The starting design was a 125-residue nanobody directed at a primase-like DNA-binding domain-containing protein from Listeria, possibly just one domain of it. All structures and binding effects described here were computed, and none was measured in an experiment.

Target sequence: GLGMPKAVEKASSEYKSEMDVITAFIEDCCDVGEKQEVDVKVLYETYREWAKDNGQYLMSNTKFGKELGLKFEKKKTNSRRKYIGVALNKEYFKINMNF

Starting nanobody: QVQLVESGGGSVQAGGSLRLSCAASGNVRSLVVMGWFRQGPGKEREGVASILFDNGYTYYTDSVKGRFTISQDNAKNTIYLQMNSLKPEDTAMYFCAGYTLETFLRGRRNDADYWGRGTQVTVSS

The two are predicted to dock like this:
Amino acid sequence: GLGMPKAVEKASSEYKSEMDVITAFIEDCCDVGEKQEVDVKVLYETYREWAKDNGQYLMSNTKFGKELGLKFEKKKTNSRRKYIGVALNKEYFKINMNF
Amino acid sequence: QVQLVESGGGSVQAGGSLRLSCAASGNVRSLVVMGWFRQGPGKEREGVASILFDNGYTYYTDSVKGRFTISQDNAKNTIYLQMNSLKPEDTAMYFCAGYTLETFLRGRRNDADYWGRGTQVTVSS
């Protein structure tokens, strides 16, 4: 159909994808809970691989950290930084470590 | 670089138990997953159990489910394998394995970045 110009339809779709990408990543790859925690670098690199595999918007480390920090508090100890309240989910671990 | 050192192997009668330990040293912060593999006489090395370092999620090969338990001590950078109800077919050299983030994310489960020298487990009838 020609209800919308292709350029407008593409721009609208990309905007929705960008607005929803963090939520989709968390739903696919993470568990959320009070006792969950994950190294900041681990979570970003997992997001990057997930985004590539799923054709999702690929945020920079800085942008991802800013967006994730709006949802989950960061804790710093010595030389490690962790998000609190989120971690890699069991199914994602199982898929990558299935002997 | 990371060094992995296993201990706790030995000989035991069928039905018995053993507990293996693997201490990690060096750049242990590069590790995200650790696990155990084993190699029996004339057989290929096979995965036994693995644990996600950050949150303790585990995975086991089917032949050991319900009998073996992998665990970790975060303060000591050490993992354990509690082996109960041992069978003669569990006889093998047991190796500790360590995975960096890149190896874990790429699904290279049989090609860990770091390996220990192994500890022998022998189960007699």

Numbering runs sequentially along each chain, with no antibody scheme. The nanobody sat around the target's C-terminal helix and tail. CDR3 laid F104 against target Y92, F93 and M97, and L101 and L105 against a second helix carrying V42 and E45. CDR2 reached target K90, F93 and the tail, whose last residue, F99, also met framework F37. In CDR1, V33 touched target F93 and M97, while R29 lay near target R80. Each candidate was made from, and compared with, the best design so far, called the parent.

## Candidate 1: R29H and L105R

In CDR1, R29 had hydrogen-bonded to the target's S79 backbone, close to the like charge of target R80. In CDR3, L105 had rested on target E45, T46, E49 and Y92. The pair of mutations was strongly disfavored by the calculation. No reliable pose emerged, and the two effects could not be separated.

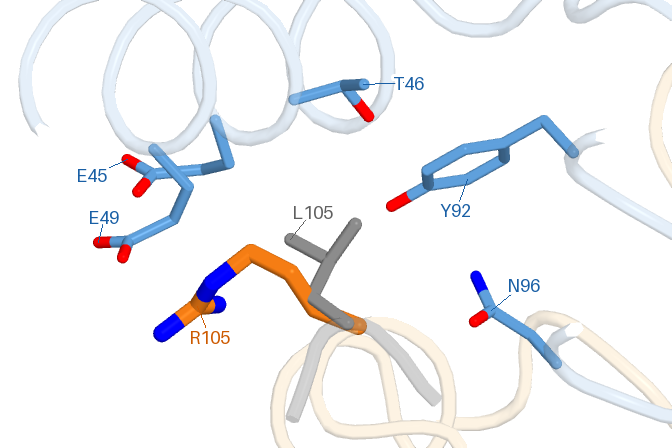
L105R beside target E45, T46, E49 and Y92, with the old side chain gray, the new one orange and target residues blue. Dashes in these pictures mark polar contacts in a single prediction; only those that persist from model to model count as bonds in the text.

## Candidate 2: S50Q and L101H

S50 in CDR2 had touched target F99, and L101 in CDR3 had lain against target V42 and E45. This candidate came out behind in the prediction, with its placement uncertain. Glutamine may have crowded the tail, or histidine may have suited the nonpolar V42 poorly.

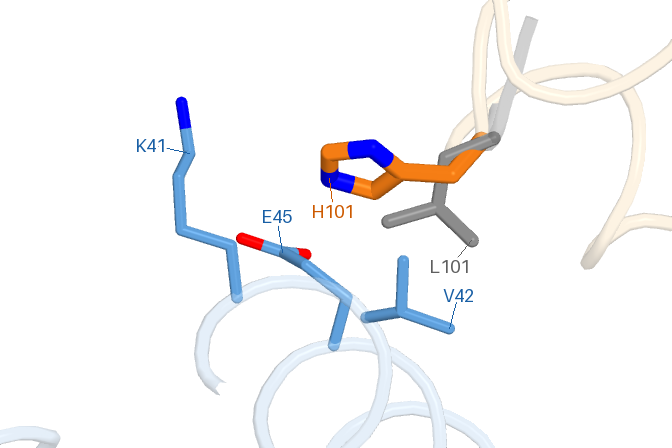
L101H with target K41, V42 and E45.

## Candidate 3: Y57G

Y57 in CDR2 had hydrogen-bonded to target D31 and leaned on target N89, K90 and F93. The glycine variant was expected to be a much weaker binder, and it could not be docked with confidence. Removing the side chain probably uncovered this patch and may also have loosened the loop.

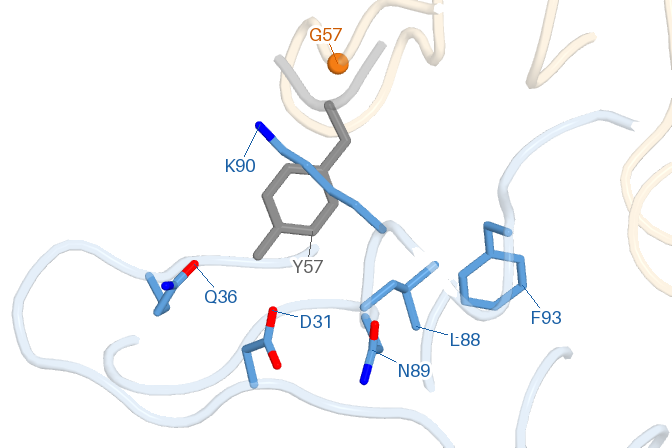
Y57G with target D31, N89, K90 and F93.

## Candidate 4: F104I and N110Y

Both positions lie in CDR3. F104 had nestled among target L88, Y92, F93, N96 and M97, whereas N110 had only grazed target F99. The candidate fell far behind in the prediction and had no dependable pose. Losing the well-surrounded ring was a plausible cause, though the added tyrosine could have contributed.

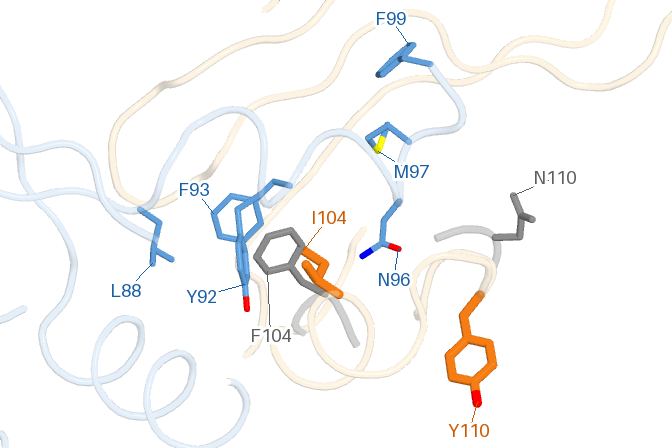
F104I and N110Y with target L88, Y92, F93, M97 and F99.

## Candidate 5: R109P

R109 in CDR3 had run along target M97, N98 and F99, hydrogen-bonding to the N98 backbone. The calculation favored proline, and this candidate became the parent. P109 kept M97 and F99 but gave up N98, while binder S50 eased away from F99. A compact nonpolar side chain may have suited these hydrophobic residues better than a long, charged one.

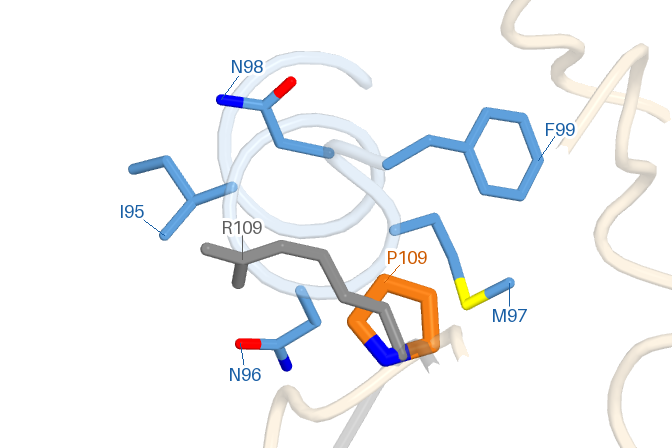
R109P with target M97, N98 and F99.

## Candidate 6: D54R

D54 in CDR2 had touched target V38 and hydrogen-bonded to the backbone of target D39. With arginine there, the nanobody was expected to be a weaker binder. R54 lost both interactions and lay against target R80 instead. The likely costs were the missing hydrogen bond and the meeting of positive charges.

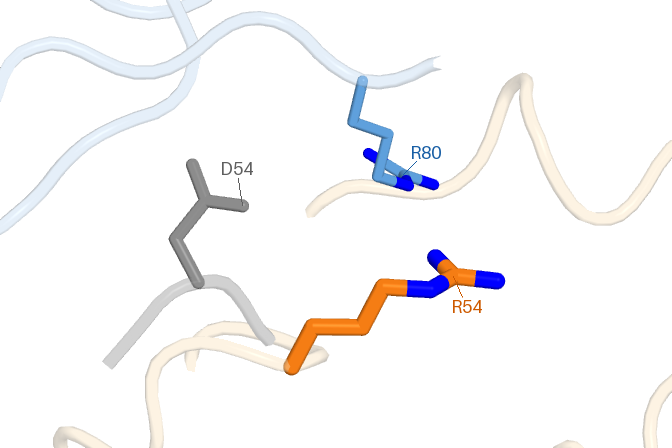
D54R near target R80, with the old binder laid onto the new pose.

## Candidate 7: L105F

Phenylalanine replaced the CDR3 leucine lying on target E45, T46, E49 and Y92. It was heavily disfavored by the calculation. F105 kept the first three, but both it and binder F104 lost Y92, and binder R29 slipped off target R80. New hydrogen bonds from the backbones of binder L31 and T58 to target R80 and K90 did not compensate. The ring probably fitted poorly between the helices.

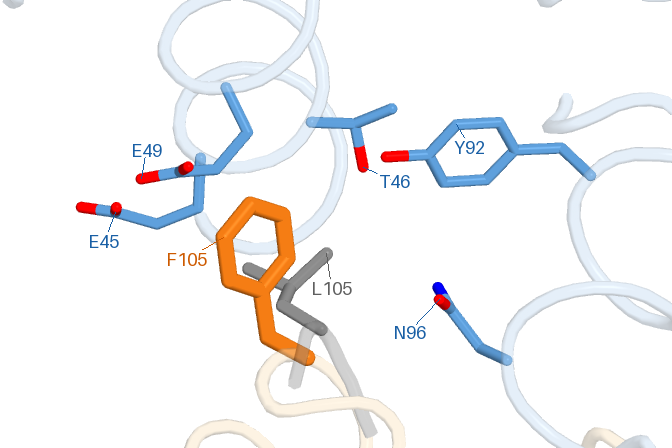
L105F with target E45, T46, E49 and Y92.

## Candidate 8: Y59Q and L105R

Y59 in CDR2 had spanned target F93, K94, M97, N98 and F99, with a hydrogen bond to N98. L105 had bridged the target's E45 helix and Y92. The prediction put this candidate far behind and gave no trustworthy pose. Two broad nonpolar surfaces had been exchanged for polar ones, and either loss might have been responsible.

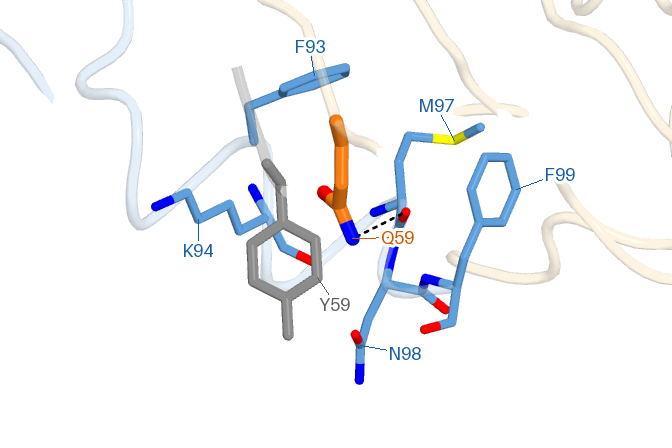
Y59Q with target F93, K94, M97, N98 and F99.

## Candidate 9: D54E

This mutation lengthened the acidic CDR2 side chain that met target V38 and the D39 backbone. The result was expected to be a much stronger binder and became the parent, carrying R109P along. E54 kept both interactions and fitted more closely against D39. Binder Y57 traded its hydrogen bond with target D31 for one to the target's L88 backbone, and binder R29 no longer pressed on target R80. The extra methylene may have let the carboxylate reach the strand while CDR2 settled more comfortably.

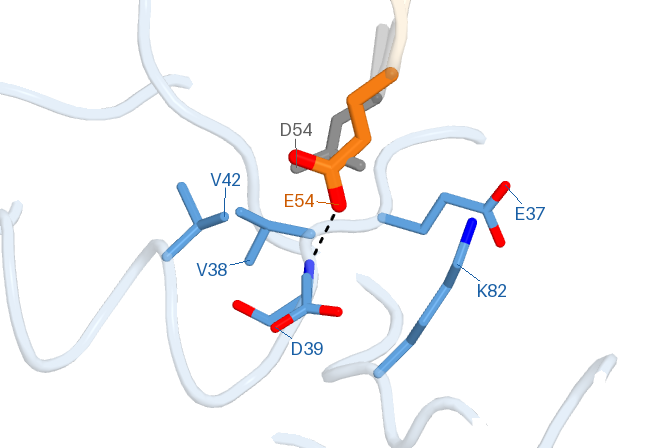
D54E with target V38, D39 and V42.

## Candidate 10: L52F and Y99R

L52 in CDR2 had contacted target F93, and Y99 in CDR3 had contacted target M97. Together the mutations were strongly disfavored by the calculation, leaving the pose unresolved. Extra bulk against F93 or a charge beside M97 could each have disturbed this hydrophobic center.

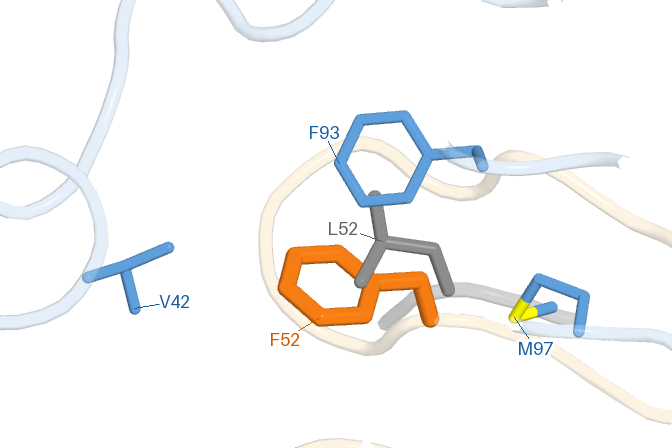
L52F with target V42, F93 and M97.

## Candidate 11: L105M

Methionine took the place of the branched leucine on target E45, T46, E49 and Y92. This candidate came out far behind in the prediction. M105 left E45 and reached target W50, while binder L101 lost target K41 and V42. The longer, unbranched chain seems to have shifted CDR3 on this helix, suggesting that shape mattered as well as hydrophobicity.

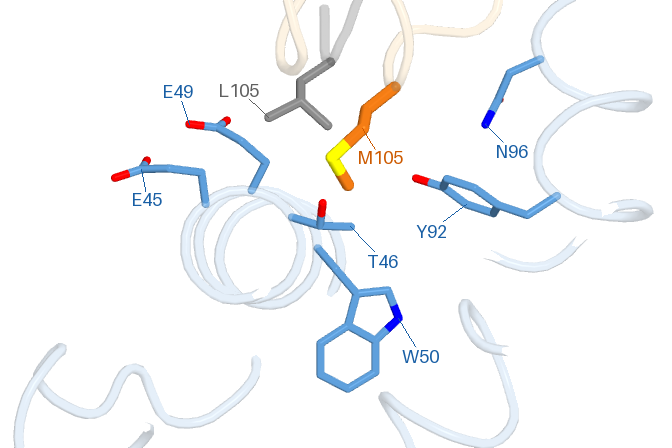
L105M with target E45, T46, E49, W50 and Y92.

## Candidate 12: F104Y

A hydroxyl was added to the CDR3 ring that, in this parent, sat against target Y92, F93, N96 and M97. A much weaker binder was predicted. Y104 kept the other partners but lost Y92. The pocket probably offered little room for the hydroxyl, which also found no hydrogen bond to the target.

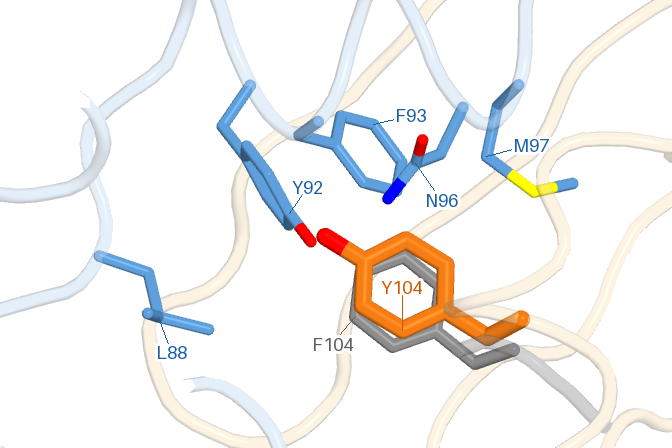
F104Y with target L88, Y92, F93, N96 and M97.

## Candidate 13: S50T

In this parent, S50 of CDR2 only brushed target F93, M97 and F99. Threonine came out about level in the prediction and was not kept. T50 made firmer contact with M97 and F99, but binder V33 lost M97, so the gain and loss may have canceled.

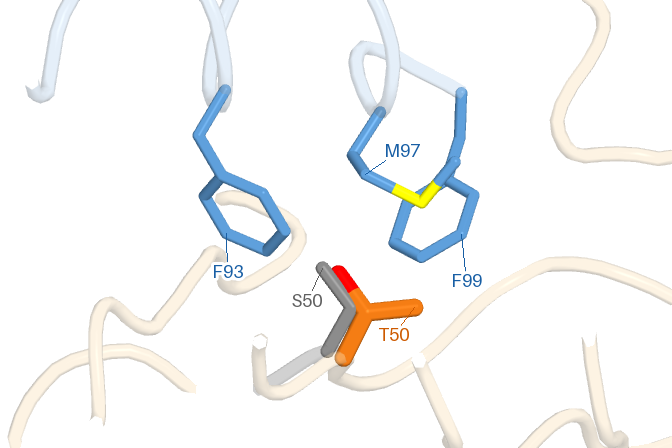
S50T with target F93, M97 and F99.

## Candidate 14: F104S

Small, polar serine replaced the ring held by target Y92, F93, N96 and M97. The calculation disfavored it by a wide margin and settled on no convincing pose. Serine presumably left the hydrophobic pocket largely empty.

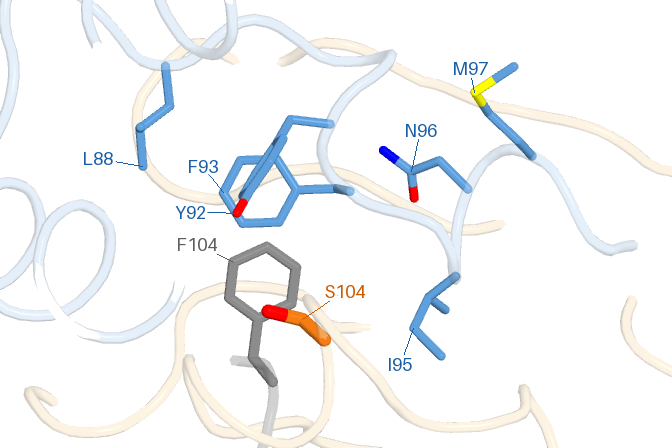
F104S with target L88, Y92, F93, N96 and M97.

## Candidate 15: L101D and L105T

In CDR3, L101 had covered target K41, V42 and E45, and L105 had covered target E45, T46, E49 and Y92. The double mutant was expected to be a weaker binder. D101 formed a salt bridge with K41 but lost V42 and E45. T105 lost Y92, although its backbone hydrogen-bonded to target N96. Binder E102 also came near the like charge of E45, and binder E54 loosened against target D39. The new polar interactions apparently did not repay the lost nonpolar contact.

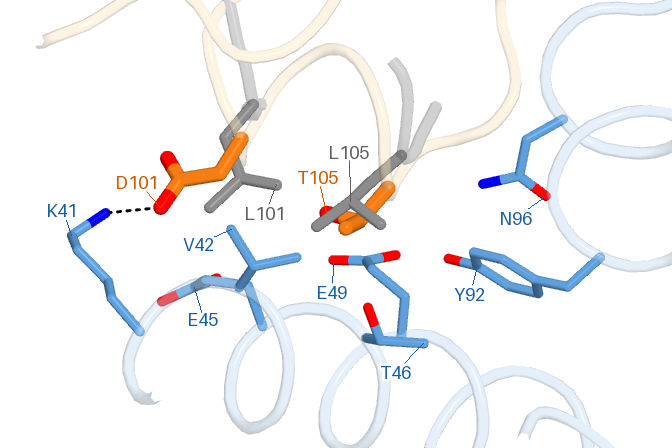
L101D and L105T with target K41, V42, E45, T46, E49 and Y92.

## Candidate 16: P109A

Alanine replaced the CDR3 proline touching target M97 and F99. The prediction was essentially unchanged, and the parent kept proline. A109 held the same partners, and binder N110 moved onto F99. This suggested that a small nonpolar residue was enough, with no special need for proline's rigidity.

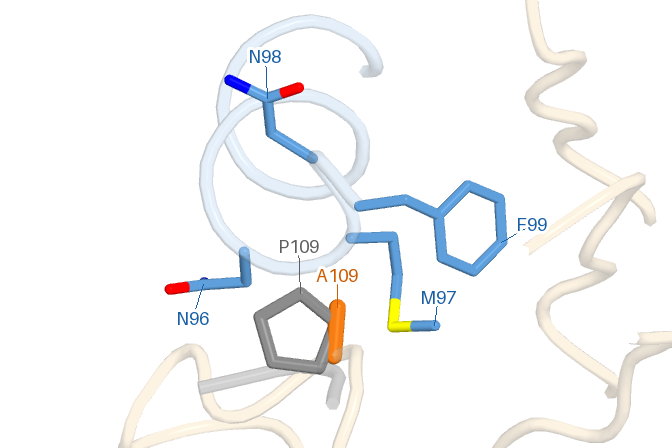
P109A with target M97, N98 and F99.

## Candidate 17: F104W

This mutation enlarged the ring lying on target Y92, F93, N96 and M97. Tryptophan finished far behind in the prediction. W104 kept all those partners and added target L88, so the contacts did not explain the result. The bulkier ring may have strained a pocket sized for phenylalanine.

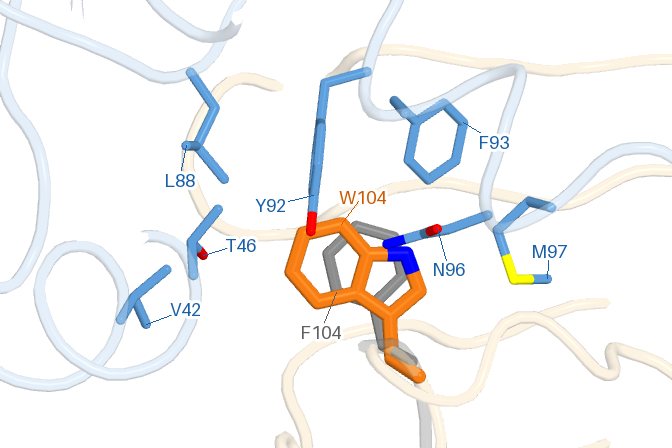
F104W with target L88, Y92, F93, N96 and M97.

## Candidate 18: V33L and Y59F

V33 in CDR1 had touched target F93 and M97. Y59 in CDR2 had stretched from target F93 to F99, hydrogen-bonding to N98. Although both changes were conservative, the candidate was expected to be a far weaker binder, and its pose was uncertain. Crowding by leucine or loss of the tyrosine hydroxyl could have been the cause.

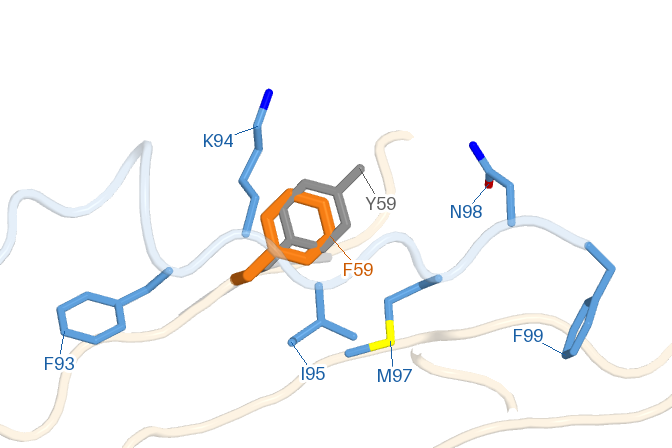
Y59F with target F93, K94, M97, N98 and F99.

## Candidate 19: F53L and Y57L

In CDR2, F53 had made no lasting contact with the target. Y57 had rested on target N89, K90 and F93 and hydrogen-bonded to the L88 backbone. The pair was favored by the calculation and became the new parent. L53 likewise had no steady partner. L57 kept N89, K90 and F93 without the hydrogen bond, and binder E54 sat less closely on target D39. Leucine apparently supplied the cover that glycine could not, but the contacts did not explain the gain, and neither mutation was tested alone.

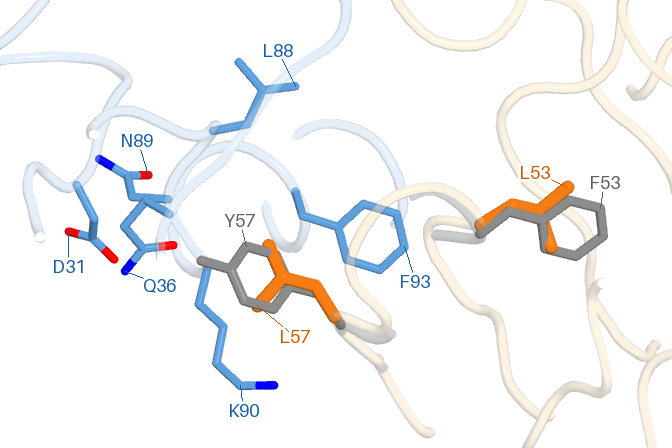
F53L and Y57L with target L88, N89, K90 and F93.

## The final design

The best design overall carried F53L, D54E, Y57L and R109P. It had a confidently modelled interface and was expected to be a much stronger binder than the starting nanobody.

Final nanobody: QVQLVESGGGSVQAGGSLRLSCAASGNVRSLVVMGWFRQGPGKEREGVASILLENGLTYYTDSVKGRFTISQDNAKNTIYLQMNSLKPEDTAMYFCAGYTLETFLRGRPNDADYWGRGTQVTVSS

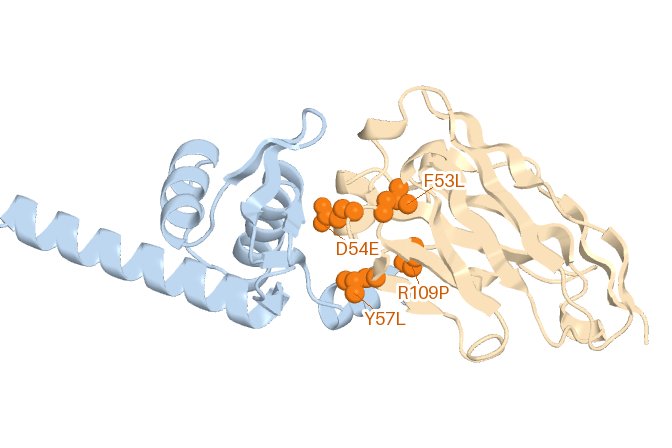
The final complex, with the target pale blue, the binder pale orange and the side chains that differ from the start as orange spheres.

## What the target wants

The predictions favored close-fitting nonpolar side chains around target Y92, F93, M97 and F99. Binder position 104 was best as phenylalanine, with smaller, larger and hydroxylated replacements all far behind. At binder position 105, between the target's helices, leucine outdid even methionine and phenylalanine. Binder V33, L52, Y59, Y99 and L101 completed this surface. Candidates that changed them were disfavored, but always in pairs, so their individual needs remained uncertain.

Toward the edges, the calculation preferred glutamate at binder position 54, reaching the target's D39 backbone, and small nonpolar proline or alanine at binder position 109, against target M97 and F99. Binder position 57 appeared to need a substantial side chain over target K90 and F93, and leucine served. Serine and threonine did about equally well at binder position 50.

The predictions argued against a positive charge at binder position 54, near target R80, against glycine at binder position 57, and against trading the CDR3 leucines for polar residues, even where a salt bridge resulted.